Designing a minibinder against an archaeal ArsR family regulator

The target is an ArsR family transcriptional regulator from a Nitrososphaeria archaeon, possibly just one domain of the protein.

Target sequence: MLENELIDRVADVLGALGNRTRLRIIKLIAETDRPLHIKALSRALKVRYSAIYRHVATLRKAGIVTVHEVGRSRVVALRHQKELDDLLKIATQFTK

The starting design was a helical minibinder of 77 residues: MSSSSRSSSEDFALFEAMLEQLDAAYNRYARRRSRRADRLLEDAMMALDDAWEQNSIEDVVALFEKLLEKLIRELLQ

Predicted starting complex, target first:
């Protein structure tokens, strides 16, 4: 059950997920099953790099993704992929 | 080749800080969102990211200074 001290943090997580582009970012990384370059996200989703940067920053702040260096590439990975997949599957029940 | 006084992880942190400064400059000097202002930020960030992938940190910093100055100047127009 949701404890009072967690309300703000859970709201931040759910708020970060409550955006079509951020859900598409998550879906693409999950489907590719490996960390992706921010430039690759921008190209695949046809969204400006600066917008992807800001969406990723929102997801990172909420603890949903990590950003790290592989060689000289800035890559994005899902932090808790299985839990996130489960959460999003449950969320689809509300779209019946 | 790394700089004489800085590690690779410090270089990456500096690169991330420079991207953050471009974003902050946009937020500070673009009084409203516009297609022009968004394109200016996009061009600056893309140029910096491209430079990071292919150049020394010293060259990236030099480019960043030019990109930041250009971005601020053009946003104030």

The site was rich in positive charge. It included the target's Lys39, Tyr49, Ser50, Tyr53, Arg54 and Arg60 in helices, His68, Glu69, Ser73 and Arg74 in strands, and Arg48 and Arg72 in loops. The binder faced it mainly with its first two helices, and every swap below was made in the binder. All structures and binding changes were computed, and none was checked by measurement.

Mutant 1 was R33M. The binder's Arg33 sat in a loop, near the like charge of the target's Arg54. With R33M in place, the binder was predicted to roughly match the starting design, and the swap was not kept. Met33 found no lasting partner, while the binder's Trp52 picked up contact with the target's Glu69. The repulsion had probably cost little.

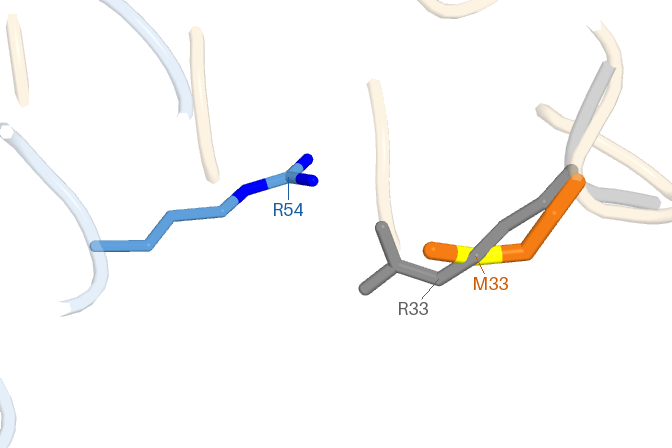
R33M near the target's Arg54, with the old side chain in gray, the new one in orange and target residues in blue. Each close-up shows one of several predicted models, with close polar atoms joined by dashes; the text follows the consensus of the predictions, so the two can differ.

Mutant 2 combined E42F and E53F in helix 2. Glu42 had lain against the target's Arg48 and Tyr49, hydrogen bonding to the backbone of Tyr49 and Ser50 and to the Ser50 side chain. Glu53 had formed a salt bridge with the target's Lys39. The computed outcome for target engagement was a large loss. No reliable binding arrangement emerged. Phenylalanine can replace neither those hydrogen bonds nor the charge, so either swap could have been responsible.

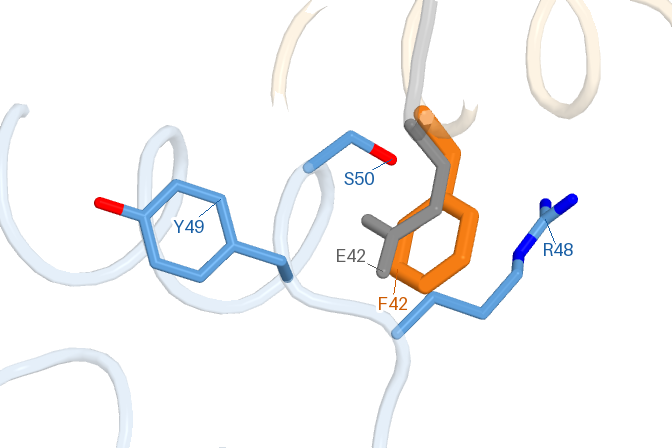
E42F with the target's Arg48, Tyr49 and Ser50.

Mutant 3 paired E42D with D49N, also in helix 2. Glu42 held the target's Arg48 to Ser50 stretch, while Asp49 touched the target's Lys39 and hydrogen bonded to its Tyr49. With these swaps, the modelled complex strengthened, and this became the best design so far. Asp42 kept the hydrogen bonds, now nestling against the target's Arg48 and Ser50. Asn49 kept the bond to the target's Tyr49 but left Lys39. Aspartate often caps exposed backbone NH groups at the start of a helix, which may have helped here, though the swaps were not tested separately.

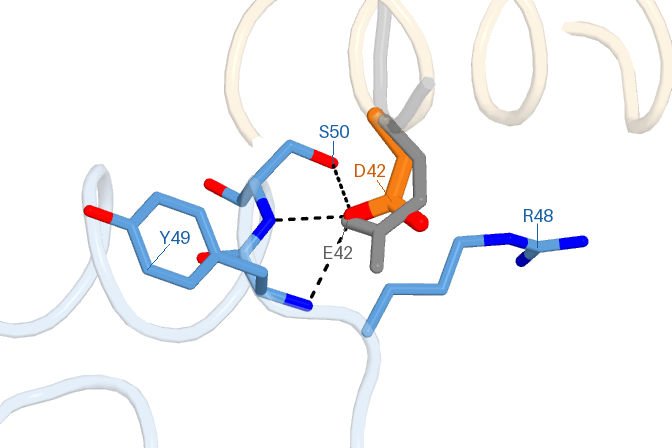
E42D beside the target's Arg48, Tyr49 and Ser50.

Mutant 4 carried Y26F and W52Y. Tyr26, in helix 1, had rested on the target's Arg54. Trp52, in helix 2, had leaned on the target's Arg72 and shared backbone hydrogen bonds with it. I'd call the pair a predicted winner for binding, and both were carried forward. Phe26 still met the target's Arg54. Tyr52 stayed on Arg72, giving up its bond to that residue's backbone but gaining one to the target's Glu69. A hydroxyl suits a carboxylate partner, although Phe26 may share the credit.

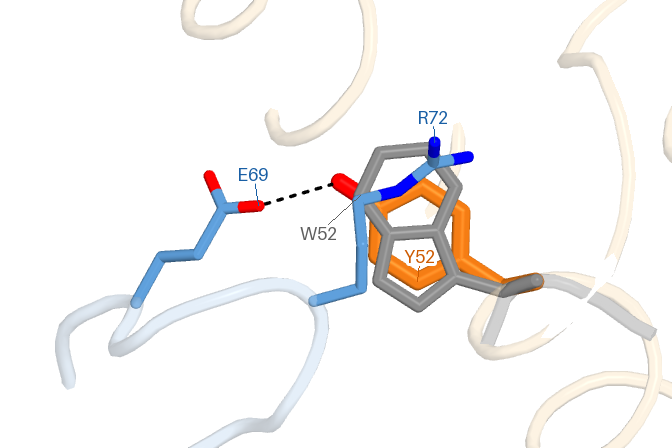
W52Y with the target's Glu69 and Arg72.

Mutant 5 was E20R plus L41M. Glu20, in helix 1, only grazed the target's Tyr53, and Leu41, in helix 2, sat against the target's Ser50. With these in place, the binder was predicted to fall far short of the best design so far. Arg20 and Met41 merely brushed those partners. The binder's Asp42 lost its bond to the Ser50 side chain, and its Asp23 fitted less closely against the target's Arg54. Looser packing and extra positive charge near a basic surface were both plausible causes.

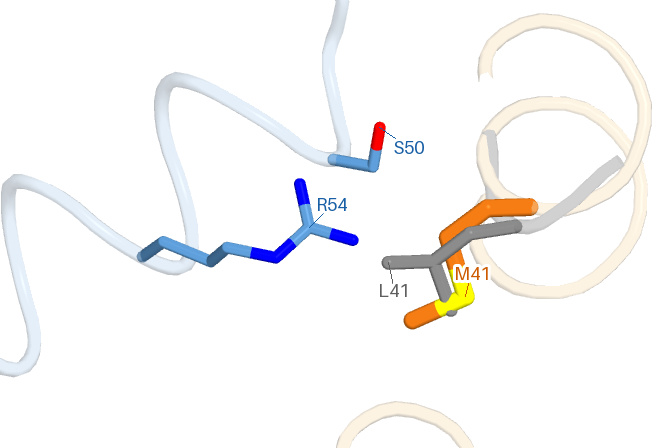
L41M near the target's Ser50 and Arg54.

Mutant 6 was F12K. Phe12, in helix 1, had lain across the target's His68, Glu69 and Arg74. The predicted result for engagement was a heavy loss. The binder no longer settled into a convincing position. Lysine presumably could not cover the strands as a flat ring did, and it brought a positive charge toward the target's Arg74.

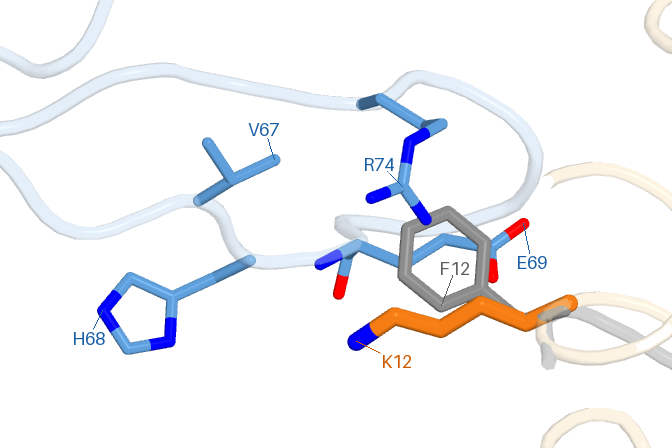
F12K among the target's Val67, His68, Glu69 and Arg74.

Mutant 7 was N27Q. Asn27, in helix 1, had hydrogen bonded to the target's Arg54. Owing to N27Q, the computed complex weakened. Gln27 hardly reached that arginine. The amide was the same, so the extra methylene probably carried it out of position.

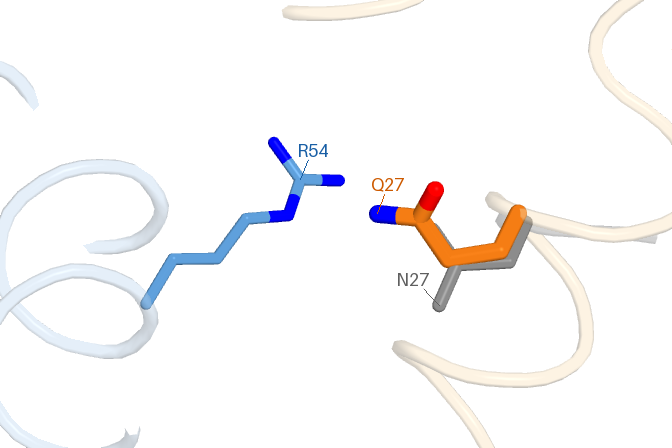
N27Q beside the target's Arg54.

Mutant 8 was L41T, replacing the leucine that rested on the target's Ser50. I'd call it a loser for predicted binding. Thr41 only skimmed the target's Ser50 and Arg54. The binder's Tyr52 moved closer to the target's Glu69, but the bonds from Asn27 to the target's Arg54 and from Asp42 to the Ser50 side chain disappeared. Leucine's shape seemed to help hold the neighboring polar contacts in place.

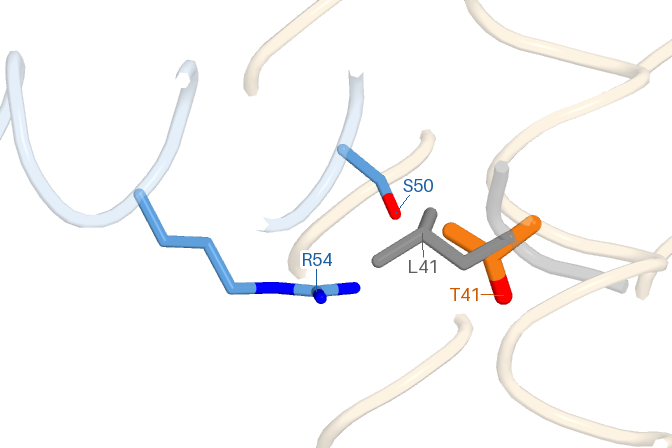
L41T with the target's Ser50 and Arg54.

Mutant 9 joined F26V and E53A. Phe26 had lain on the target's Arg54, and Glu53 both paired with the target's Lys39 and hydrogen bonded to its Ser73. The mutant was predicted to underperform the best design so far by a wide margin. Val26 made no steady contact, and Ala53 just brushed the target's Arg72. The binder's Asn27 and Asp42 lost the same bonds as in mutant 8. A new salt bridge from its Asp38 to the target's Arg54 evidently did not compensate for shortening both side chains.

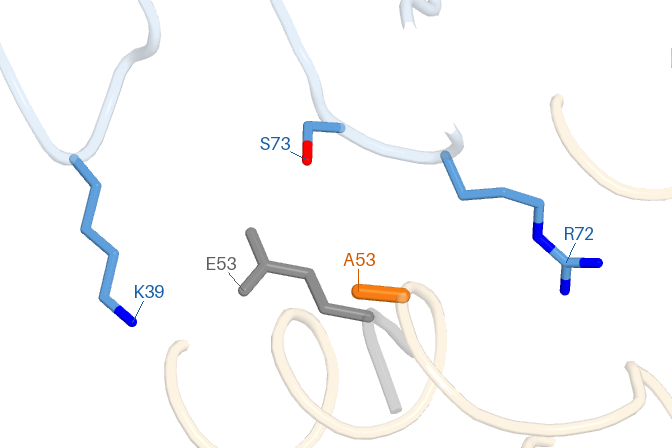
E53A near the target's Lys39, Arg72 and Ser73.

Mutant 10 combined N49Y with Y52W. Asn49 had hydrogen bonded to the target's Tyr49, and Tyr52 to the target's Glu69 and Arg72. The modelled effect on engagement was a large loss. The binder's new Tyr49 touched the target's Lys39 instead, and Trp52 held Arg72 without the Glu69 bond. In helix 1, Phe15 and Leu19 came off the target's Arg74. The larger rings may have nudged the binder out of its seat.

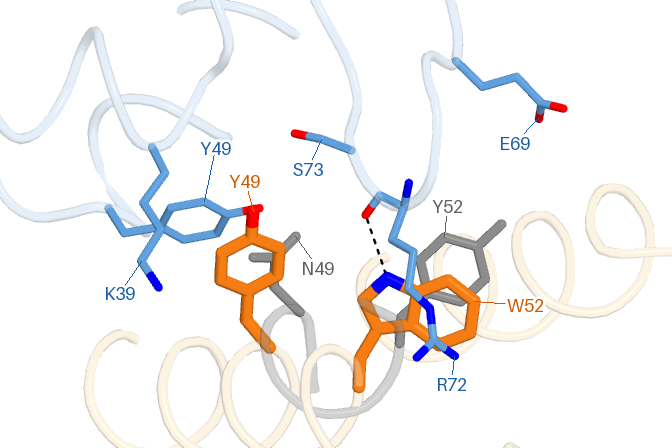
N49Y and Y52W with the target's Lys39, Tyr49, Glu69, Arg72 and Ser73.

Mutant 11 was E53Q plus I57L. Glu53 had engaged the target's Lys39 and Ser73, while Ile57, in helix 3, had only slight contact with the target's Arg72. With these swaps, the predicted complex weakened sharply. Gln53 kept the Ser73 bond and added one to the Arg72 backbone, but the salt bridge was gone. Leu57 had no consistent partner. I suspect the missing charge, though Leu57 could not be ruled out.

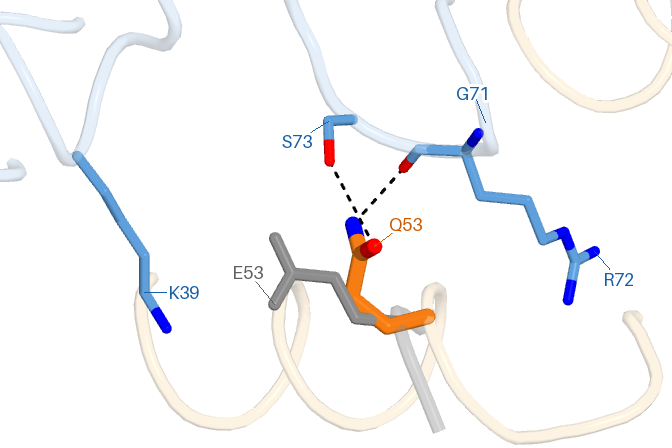
E53Q among the target's Lys39, Gly71, Arg72 and Ser73.

Mutant 12 paired E16D with Y52W. Glu16, in helix 1, had bridged the target's Arg60 and Arg74, and Tyr52 had linked the target's Glu69 and Arg72. I'd call this pair a predicted loser for binding. Asp16 reached only Arg74, probably being too short to span both arginines, and Trp52 again lacked the Glu69 bond. Either could explain the drop.

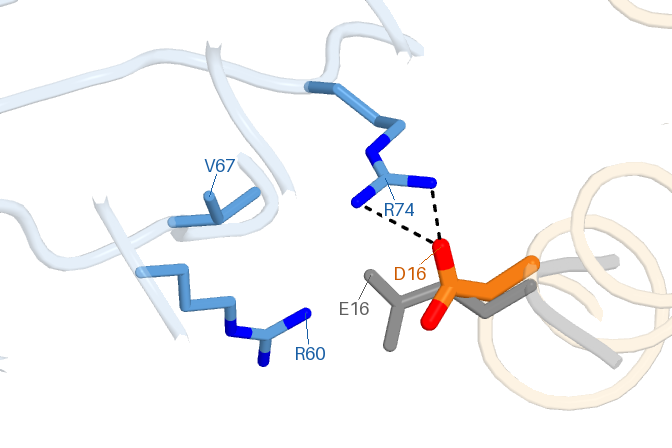
E16D with the target's Arg60, Val67 and Arg74.

Mutant 13 carried E20N and D23N in helix 1. Glu20 had scarcely met the target's Tyr53, whereas Asp23 lay against the target's Tyr53 and Arg54 and formed a salt bridge with the latter. The binder was now expected to underperform the best design so far. Asn20 gained a hydrogen bond to Tyr53, and Asn23 held Arg54 by a neutral hydrogen bond. Those likely did not repay the loss of negative charge.

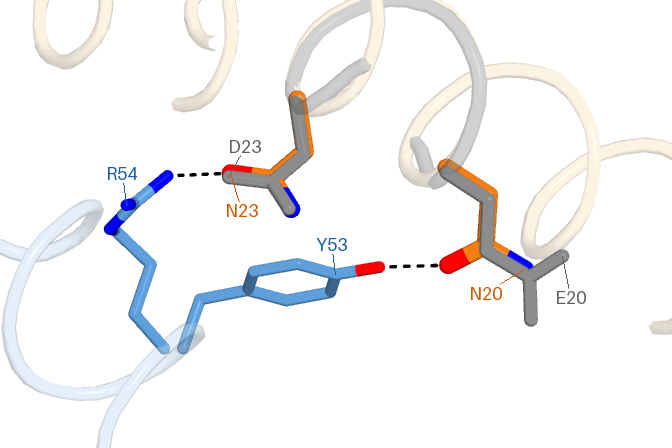
D23N and E20N beside the target's Tyr53 and Arg54.

Mutant 14 was N49E with Y52W, changing the asparagine bonded to the target's Tyr49 and the tyrosine bonded to its Glu69 and Arg72. The computed outcome for engagement was a steep loss. The binder shifted, and Glu49 took up the target's Arg48 to Ser50 stretch, where Asp42 had bound. Trp52 lost steady contact, Phe12 left the target's His68, and Phe15 and Leu19 left its Arg74. The new acid may have competed for Asp42's place and pulled the interface out of register.

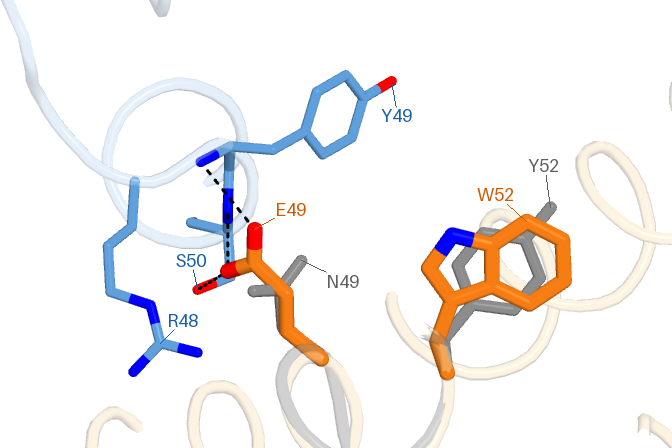
N49E and Y52W with the target's Arg48, Tyr49 and Ser50, the old binder laid onto the new pose.

Mutant 15 was D42Y. Asp42 had hydrogen bonded to the target's Ser50 side chain and the backbone of Tyr49 and Ser50. Owing to D42Y, the modelled complex weakened greatly. No dependable placement was found. As with Phe42 earlier, a bulky ring seemed unable to stand in for a carboxylate, and this time no other swap was involved.

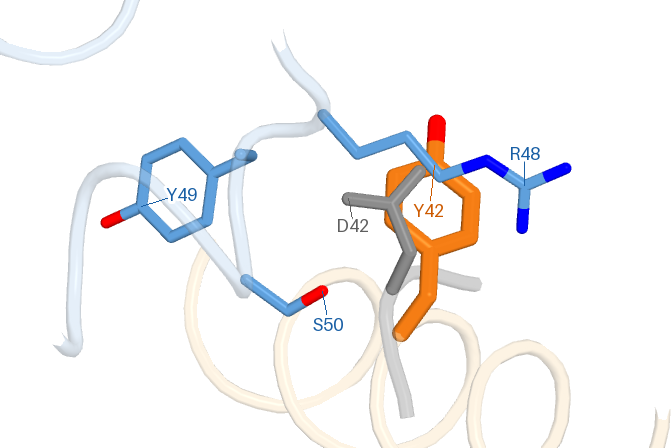
D42Y with the target's Arg48, Tyr49 and Ser50.

Mutant 16 was L19S. Leu19, in helix 1, had sat against the target's Tyr53 and Arg74. I'd call it a winner for predicted binding, and it became the best design so far. Ser19 still touched Tyr53 and now hydrogen bonded to Arg74, while the binder's Tyr52 settled against the target's Glu69. A small hydroxyl apparently suited the arginine better than a greasy side chain did.

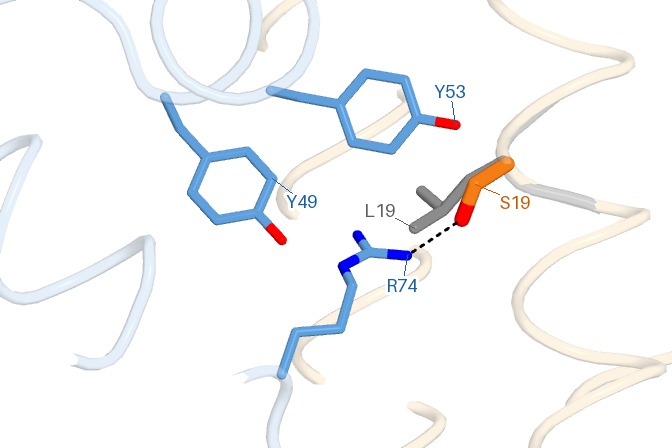
L19S near the target's Tyr49, Tyr53 and Arg74.

Mutant 17 combined E20W and L41Q. Glu20 had been at the fringe of the target's Tyr53, and Leu41 against its Ser50. With these in place, the binder was predicted to trail the best design so far badly. Trp20 barely reached Tyr53. Gln41 kept Ser50 and bonded to the target's Arg54, but the binder's Phe26 came off Arg54, its Asp42 and Met45 loosened from Ser50, and its Arg33 approached Arg54's like charge. Replacing Leu41 again seemed to unsettle its neighbors, though Trp20 may have contributed.

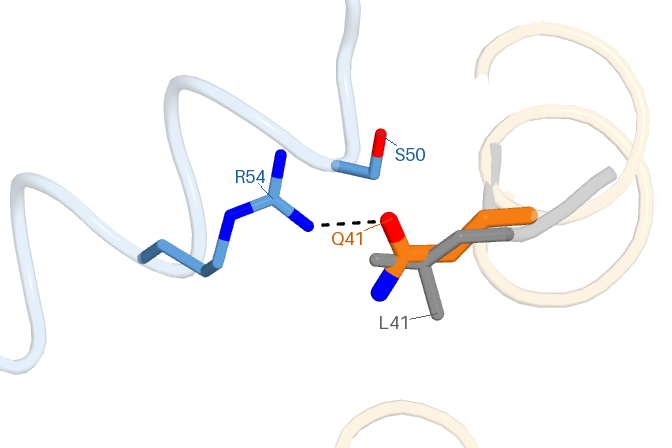
L41Q with the target's Ser50 and Arg54.

Mutant 18 was Y52E. Tyr52 had lain against the target's Glu69 and Arg72, hydrogen bonding to both. The predicted effect on engagement was a large loss. The binder had no trustworthy docked position. Glutamate removed the ring and probably repelled the target's Glu69, despite the arginines nearby.

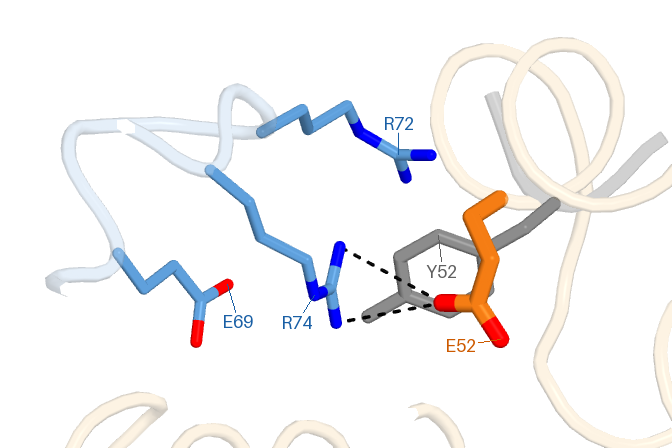
Y52E among the target's Glu69, Arg72 and Arg74.

The best design overall was mutant 16, carrying L19S, Y26F, E42D, D49N and W52Y. It was predicted to bind far better than the start, with a confidently modelled interface.

Final sequence: MSSSSRSSSEDFALFEAMSEQLDAAFNRYARRRSRRADRLLDDAMMALNDAYEQNSIEDVVALFEKLLEKLIRELLQ

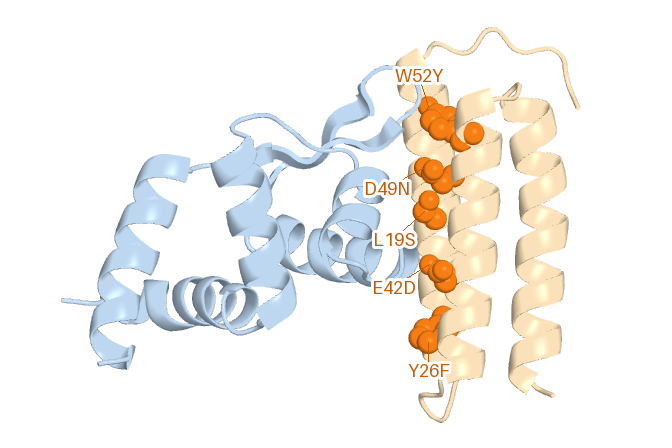
The final complex, with the target in pale blue, the binder in pale orange and side chains that differ from the start as orange spheres.

So what does this target want from a binder? In helix 1, the predictions favored an aromatic Phe12 over the target's strands, a long acidic Glu16 between its Arg60 and Arg74, and a small polar Ser19 beside its Arg74. Around the target's Arg54, they favored the binder's acidic Asp23, aromatic Phe26 and short amide Asn27.

In helix 2, they favored Leu41 against the target's Ser50, Asp42 at the backbone of its Tyr49 and Ser50, and a compact, neutral Asn49 facing its Tyr49. They also favored Tyr52 between the target's Glu69 and Arg72, and a charged Glu53 for its Lys39. The preferences at binder positions 16, 23, 26, 49 and 53 are less certain, since they came only from paired swaps.

The predictions argued against rings at binder position 42, lysine at 12, glutamate at 52, and neutralizing the acids at 23 and 53. Basic as the site is, they favored acids only where length and position suited the partner, and a new hydrogen bond was no bargain when neighboring contacts were lost.